# Reshaping a minibinder for a PilZ domain-containing protein

The target is a PilZ domain-containing protein from Myxococcia.

Target sequence: MQDIRSRKRQRRRYRVTVGPASWFTTDVCSGGFGTELMRVLPVRTVVEGSIHVKGTEVPFAGKVAWARPGEWRLNLRGRMGVHFTRIAPELAQLLDAGGDMSRAV

Starting minibinder: MKEYLVIYFDKETGNSLRVTIEAKDIYEVAKIFLEVARMAGLNKKFIEALVDGNVELFEPGKPKEINGVIIYTIEQ

Co-folded model of the target and the binder:
């Protein structure tokens, strides 16, 4: 039976590093995160990066699962969702627990 | 459709990036990676080279270098 907490997205703002870029999440869970970007990536693009959670760096690889482009002429940000394709399970639990490993168990 | 792993390394800054792109050919890889490069704020001279249509930078199987940037593309 799936752990409902690992599937429930939490509205938390963490910094994500992808190469020289920084993104900020709009929601996270053990399965992935959402973010807002001026320039979104095409669906199925896979990126590698890390998420910074209360002093812990969580390395990941993730695939763009959905994307809604913004409109640069109207200064409207795009949105996209990323599903993890590689992340250590114990670190993924940190995302469900909001950075408190004592609650991940 | 094919999967291409694109590895980018900027010798000047040490910035690196690994991206897997689904594309029909390297022309489409270059188009998508230009979007990645603009989003991530990669080396400006490299971005200009992509805008100018230097698609051969993404030829699979051997590293290519331009303006201090190394690109290595692997067809998976």
């Amino acid at each position: 039976m799936q752990d409902i907490r690992s599937r429930k997205r939490q509205r938390r703002r963490y910094r994500v590093t992808v190469g020289p870029a920084s993104w900020f999440t709009t929601d996270v869970c053990s399965g992935g995160f959402g973010t807002e970007l001026m320039r979104v990536l095409p669906v199925r693009t896979v990126v590698e990066g890390s998420i910074h959670v209360k002093g812990t760096e969580v390395p990941f690889a993730g695939k763009v699962a959905w994307a809604r482009p913004g409109e640069w002429r109207l200064n409207l940000r795009g949105r996209m969702g990323v599903h993890f394709t590689r992340i250590a399970p114990e670190l993924a639990q940190l995302l469900d627990a909001g950075g408190d490993m004592s609650r991940a168990v | 459709m094919k999967e291409y792993l694109v590895i980018y390394f900027d010798k000047e800054t040490g910035n690196s990036l690994r991206v897997t792109i689904e594309a029909k050919d390297i022309y489409e890889v270059a188009k998508i990676f230009l979007e990645v490069a603009r989003m991530a704020g990669l080396n400006k001279k490299f971005i200009e080279a992509l805008v100018d249509g230097n698609v051969e930078l993404f030829e699979p199987g051997k590293p290519k270098e331009i303006n201090g940037v190394i690109i290595y593309t692997i067809e998976q």

Every structure and binding outcome here is a computed prediction, and none has been measured in an assay.

## The binder's second strand and first helix

Does replacing R with I at position 18, A with G at 40 and G with Y at 41 make the binder less effective?

Prediction: Yes, far less effective, with no reliable bound structure. In the starting design, binder R18 forms a salt bridge with target E48, A40 rests against target P20, and G41 grazes that proline. Losing the charge pair could matter, as could disturbing the end of the helix, but this step cannot separate them.

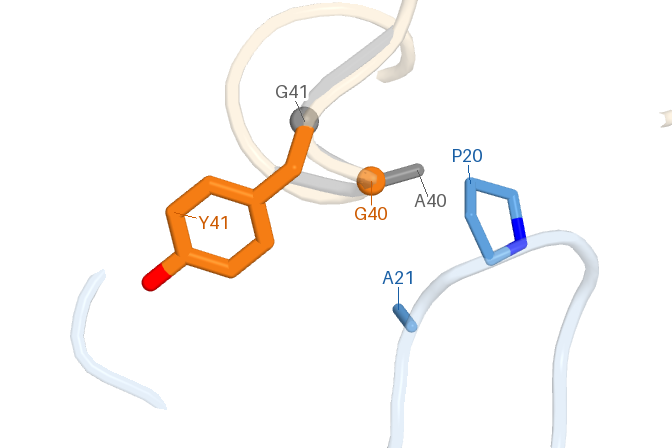
G to Y at 41 and A to G at 40, overlaid on the earlier pose near target P20 and A21, with old side chains gray, new ones orange and target residues blue. Only one of the repeated predictions is pictured each time, with dashes for its possible hydrogen bonds; the discussion ignores those that don't recur across predictions.

Do R to N at position 38, A to I at 40 and L to V at 42 push affinity up or down?

Prediction: Down. Binder I40 reaches target V18 and A21 as well as P20, and M39 gains target L37. However, the shorter N38 and V42 lose hold of target R39 and P20 respectively, and binder I32 leaves target P42. The losses may outweigh the gains, though no single replacement can be blamed.

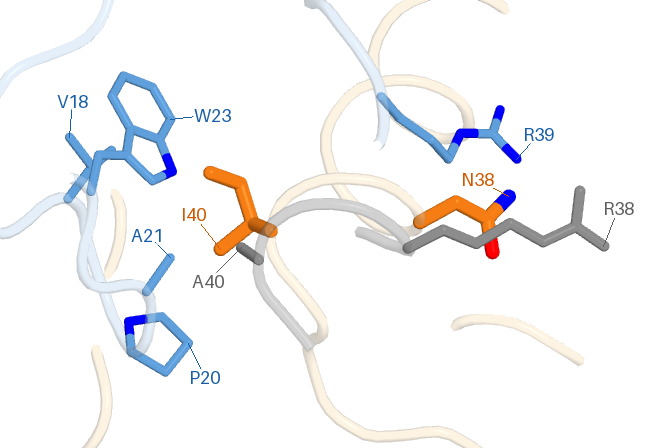
A to I at 40 and R to N at 38, with target V18, P20, A21, W23 and R39.

Is V to I at position 19 likely to improve, impair or maintain binding?

Prediction: Likely impairs, and the complex becomes uncertain. Binder V19, on the second strand, only brushes target T45 and V46. Those light contacts do not explain why one extra carbon is unwelcome.

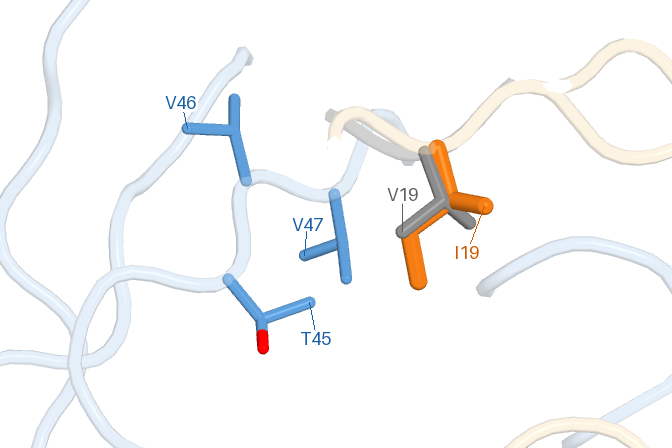
V to I at 19, beside target T45, V46 and V47.

## Helix position 39

With M to E at position 39, does binding drop?

Prediction: Yes, it drops. Binder M39 lies against target W23, R39 and L41. Glutamate keeps R39, hydrogen-bonds to its backbone, reaches L37 and makes a backbone hydrogen bond to W23, but gives up packing on W23 and L41. Binder A40 also shifts from target P20 toward V18 and A21. Placing a charge on this partly oily surface may cost more than the new bonds repay.

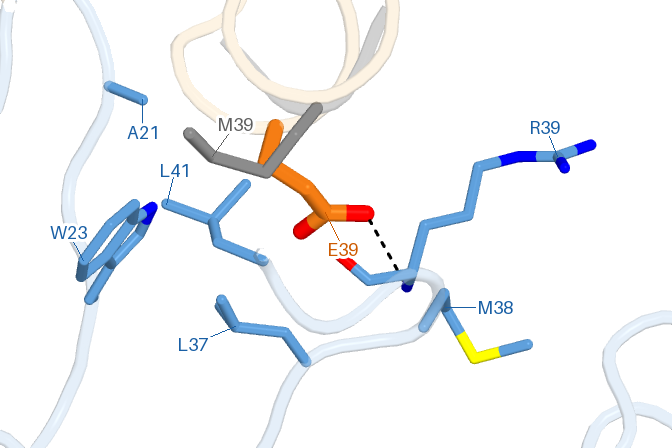
M to E at 39, among target W23, L37, R39 and L41.

Does M to A at position 39 make the binder less effective?

Prediction: No, more effective, and this becomes the working design. Alanine gives up methionine's packing and makes a backbone hydrogen bond to target W23, while binder A40 leaves target P20. Glutamate bonded to W23 too, so that bond is not the whole explanation. A small, uncharged, helix-friendly residue may let the helix settle more comfortably.

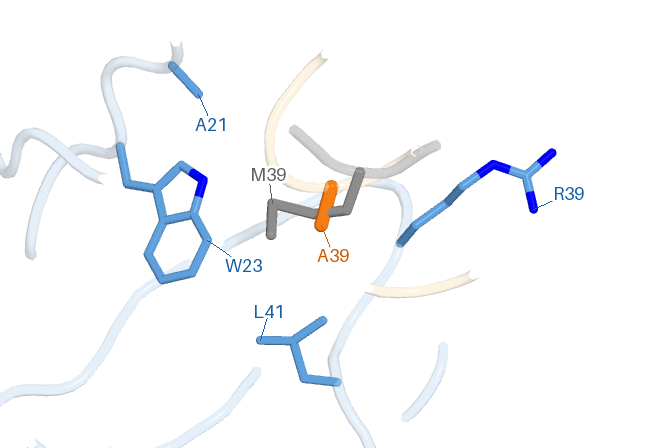
M to A at 39, near target A21, W23, R39 and L41.

## Charges and contacts along the strand and helix

Which way does E to R at position 22 move affinity?

Prediction: Sharply down. Binder E22, on the second strand, forms a salt bridge with target R44. The new arginine still touches R44, but attraction has probably turned into repulsion between two positive charges.

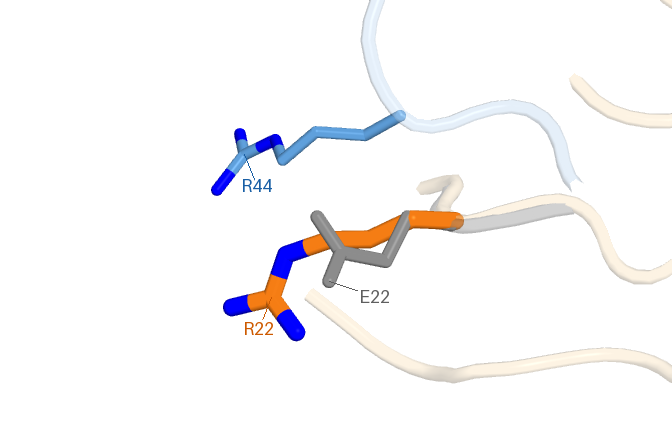
E to R at 22, opposite target R44.

Should S to L at position 16, L to K at 17 and E to Q at 22 improve, impair or maintain binding?

Prediction: Likely impairs it severely, leaving no dependable pose. In the working design, binder S16 skims target G19, L17 lies against target V18, and E22 pairs with target R44. The variant adds bulk, puts a charge at a hydrophobic contact and neutralizes the acid. Any of these could contribute.

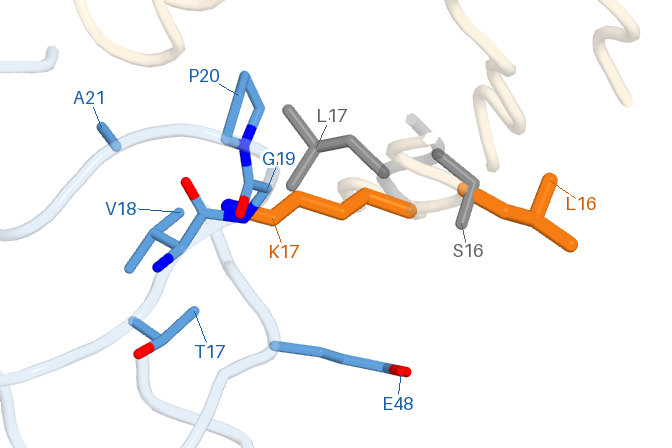
S to L at 16 and L to K at 17, overlaid on the earlier pose near target V18, G19 and P20.

Does binding fall with R to D at position 38, A to D at 39 and G to L at 41?

Prediction: Yes, steeply, and the binder has no convincing placement. Binder R38 sits against the like-charged target R39, so an acid there looks attractive. But aspartate is a poor helix former, and this step installs two, one at the position that bonds to target W23. Leucine also replaces a loop glycine close to target P20. Their individual effects are unknown.

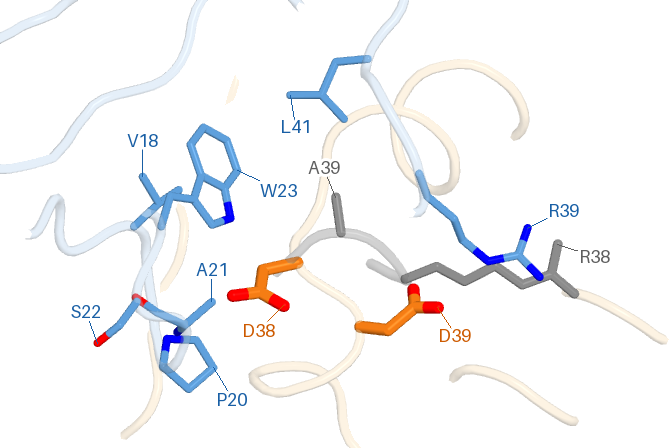
A to D at 39 and R to D at 38, overlaid on the earlier pose near target A21, W23, R39 and L41.

Does N to L at position 15 weaken the binder?

Prediction: Yes, it is less effective. Binder N15, on the second strand, touches target P20, and leucine covers both G19 and P20. Binder A40 gains target V18 while L17 loses it. These exchanges do not clearly explain the decline, but more hydrophobic coverage is no guarantee of a better prediction.

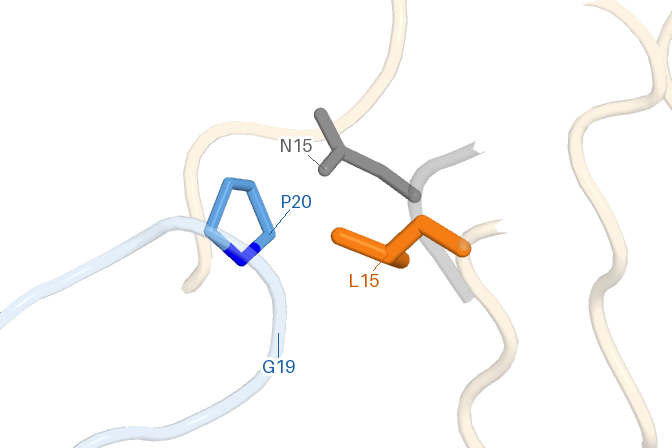
N to L at 15, beside target G19 and P20.

On its own, does R to I at position 18 send affinity up or down?

Prediction: Far down, with no trustworthy bound arrangement. Isoleucine suits a strand, but it cannot reproduce the salt bridge between binder R18 and target E48. This replacement was part of the first step, and here it is damaging without the other two.

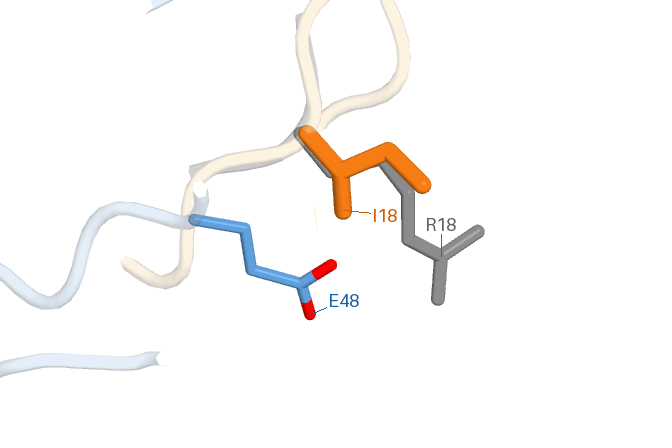
R to I at 18, with target E48.

## The binder's two helices

Would R to Y at position 38 improve, impair or maintain binding?

Prediction: Likely improves it greatly, and tyrosine joins A39 in the working design. Binder R38 presses against target R39 despite their shared charge. Tyrosine keeps the contact without the repulsion, and aromatic rings are good partners for arginine. Asparagine, tried earlier with other replacements, also removed the charge but lost the contact, so doing both jobs may be what counts.

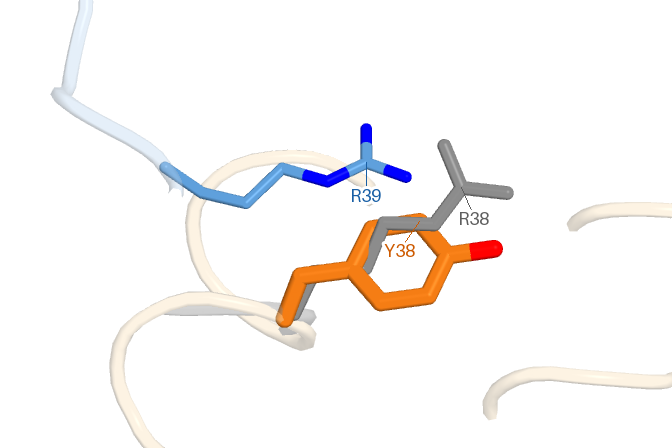
R to Y at 38, next to target R39.

Does binding drop with L to I at position 50?

Prediction: Yes, it drops heavily, and the pose becomes unreliable. Binder L50, in the second helix, has no persistent contact with the target, so the interface offers no explanation. Isoleucine branches closer to the backbone and might disturb the binder's own fold.

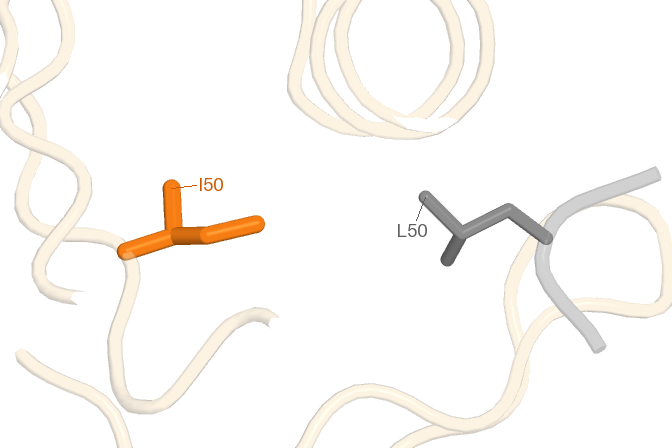
L to I at 50, overlaid on the earlier pose, with no target residue near enough to draw.

## Around target E48, W23 and P42

Does R to Q at position 18 make the binder less effective?

Prediction: Yes, much less effective. Glutamine still lies against target E48 and hydrogen-bonds to it. A neutral bond appears to be a poor substitute for arginine's salt bridge.

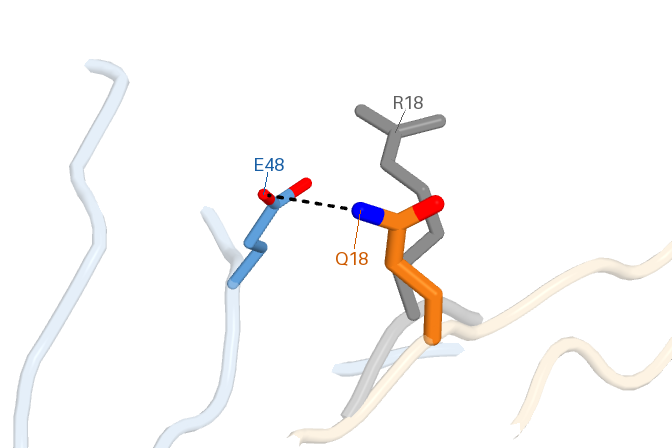
R to Q at 18, facing target E48.

Do I to E at position 7, A to L at 40 and Y to E at 72 raise or lower affinity?

Prediction: They raise it, and all three enter the working design. Binder A40 has a backbone hydrogen bond with target A21, whereas leucine nestles among target V18, A21, W23 and L41. Positions 7 and 72, on the binder's first and fourth strands, make no lasting target contact before or after.

Elsewhere, binder R18 adds a backbone hydrogen bond with target E48, and V19 meets target V47. Binder E35 trades a salt bridge with target R39 for contact with P42, and A39 loses its bond to target W23. Filling the hydrophobic patch is a plausible source of the gain, but leucine is not tested alone.

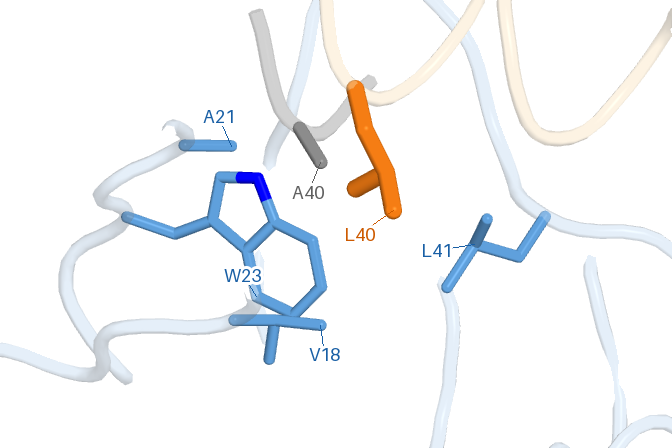
A to L at 40, among target V18, A21, W23 and L41.

Is L to K at position 40 likely to improve, impair or maintain binding?

Prediction: Likely impairs it badly, with no credible complex. Lysine brings a charge to the spot where leucine meets target V18, A21, W23 and L41. That hydrophobic patch probably offers nothing to compensate for burying it.

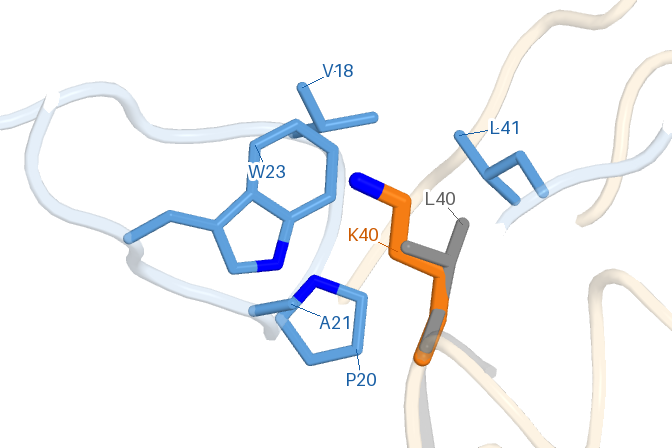
L to K at 40, overlaid on the earlier pose near target V18, A21, W23 and L41.

With R to G at position 18, does binding drop?

Prediction: Yes, by a wide margin. Binder R18 holds target E48 through packing, a salt bridge and a backbone hydrogen bond. Glycine makes only glancing contact with target V46, V47 and E48, and its flexibility may loosen the strand. Like isoleucine and glutamine, it lacks the positive charge.

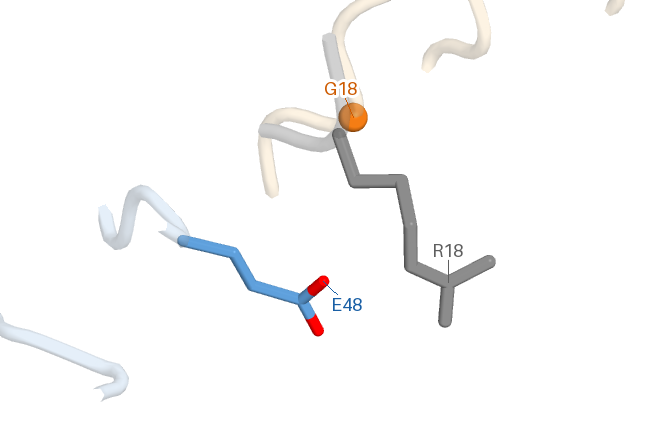
R to G at 18, across from target E48.

Does I to M at position 32 render the binder less effective?

Prediction: No, about equally effective, so the working design keeps isoleucine. Binder I32, in the first helix, rests on target P42. Methionine only grazes P42 and T45, and binder V19 loses target V47. These contacts seem to have some slack.

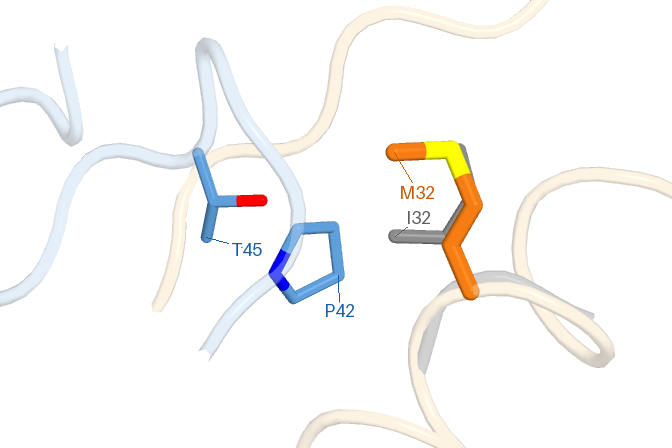
I to M at 32, near target P42 and T45.

## What this target wants from a binder

The best design carries I to E at 7, R to Y at 38, M to A at 39, A to L at 40 and Y to E at 72. It is predicted to bind far better than the starting design, with a confidently modelled interface.

Final sequence: MKEYLVEYFDKETGNSLRVTIEAKDIYEVAKIFLEVAYALGLNKKFIEALVDGNVELFEPGKPKEINGVIIETIEQ

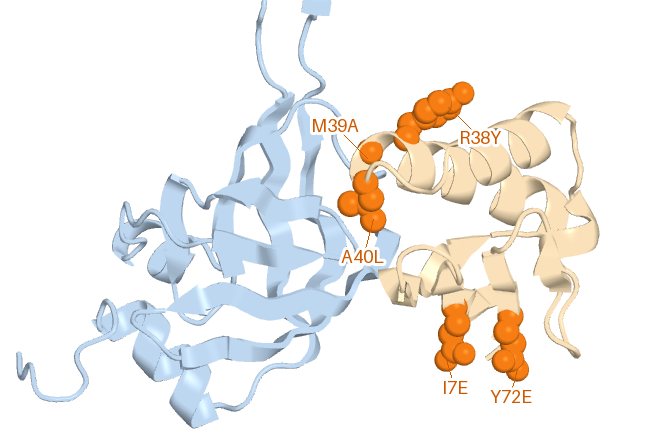
The final complex, with the target pale blue, the binder pale orange and side chains that differ from the start as orange spheres.

The predictions favor a binder strand whose backbone pairs with target V46 and E48, through binder T20 and R18, with complementary charges alongside. Keep arginine at 18 for target E48 and glutamate at 22 for target R44.

On the first helix, they favor tyrosine at 38 against target R39, a small uncharged residue at 39, and leucine at 40 in the patch formed by target V18, A21, W23 and L41. Binder I32, E35 and V36 cover target P42, with methionine tolerated at 32, while N15 and L42 meet target P20. The glutamates at 7 and 72 have no demonstrated benefit of their own.

The predictions argue against removing the positive charge at 18, putting arginine opposite either target R39 or R44, and placing glutamate at 39 or lysine at 40. They also favor leaving N15, V19 and L50 alone, since even similarly sized substitutes weaken modelled binding.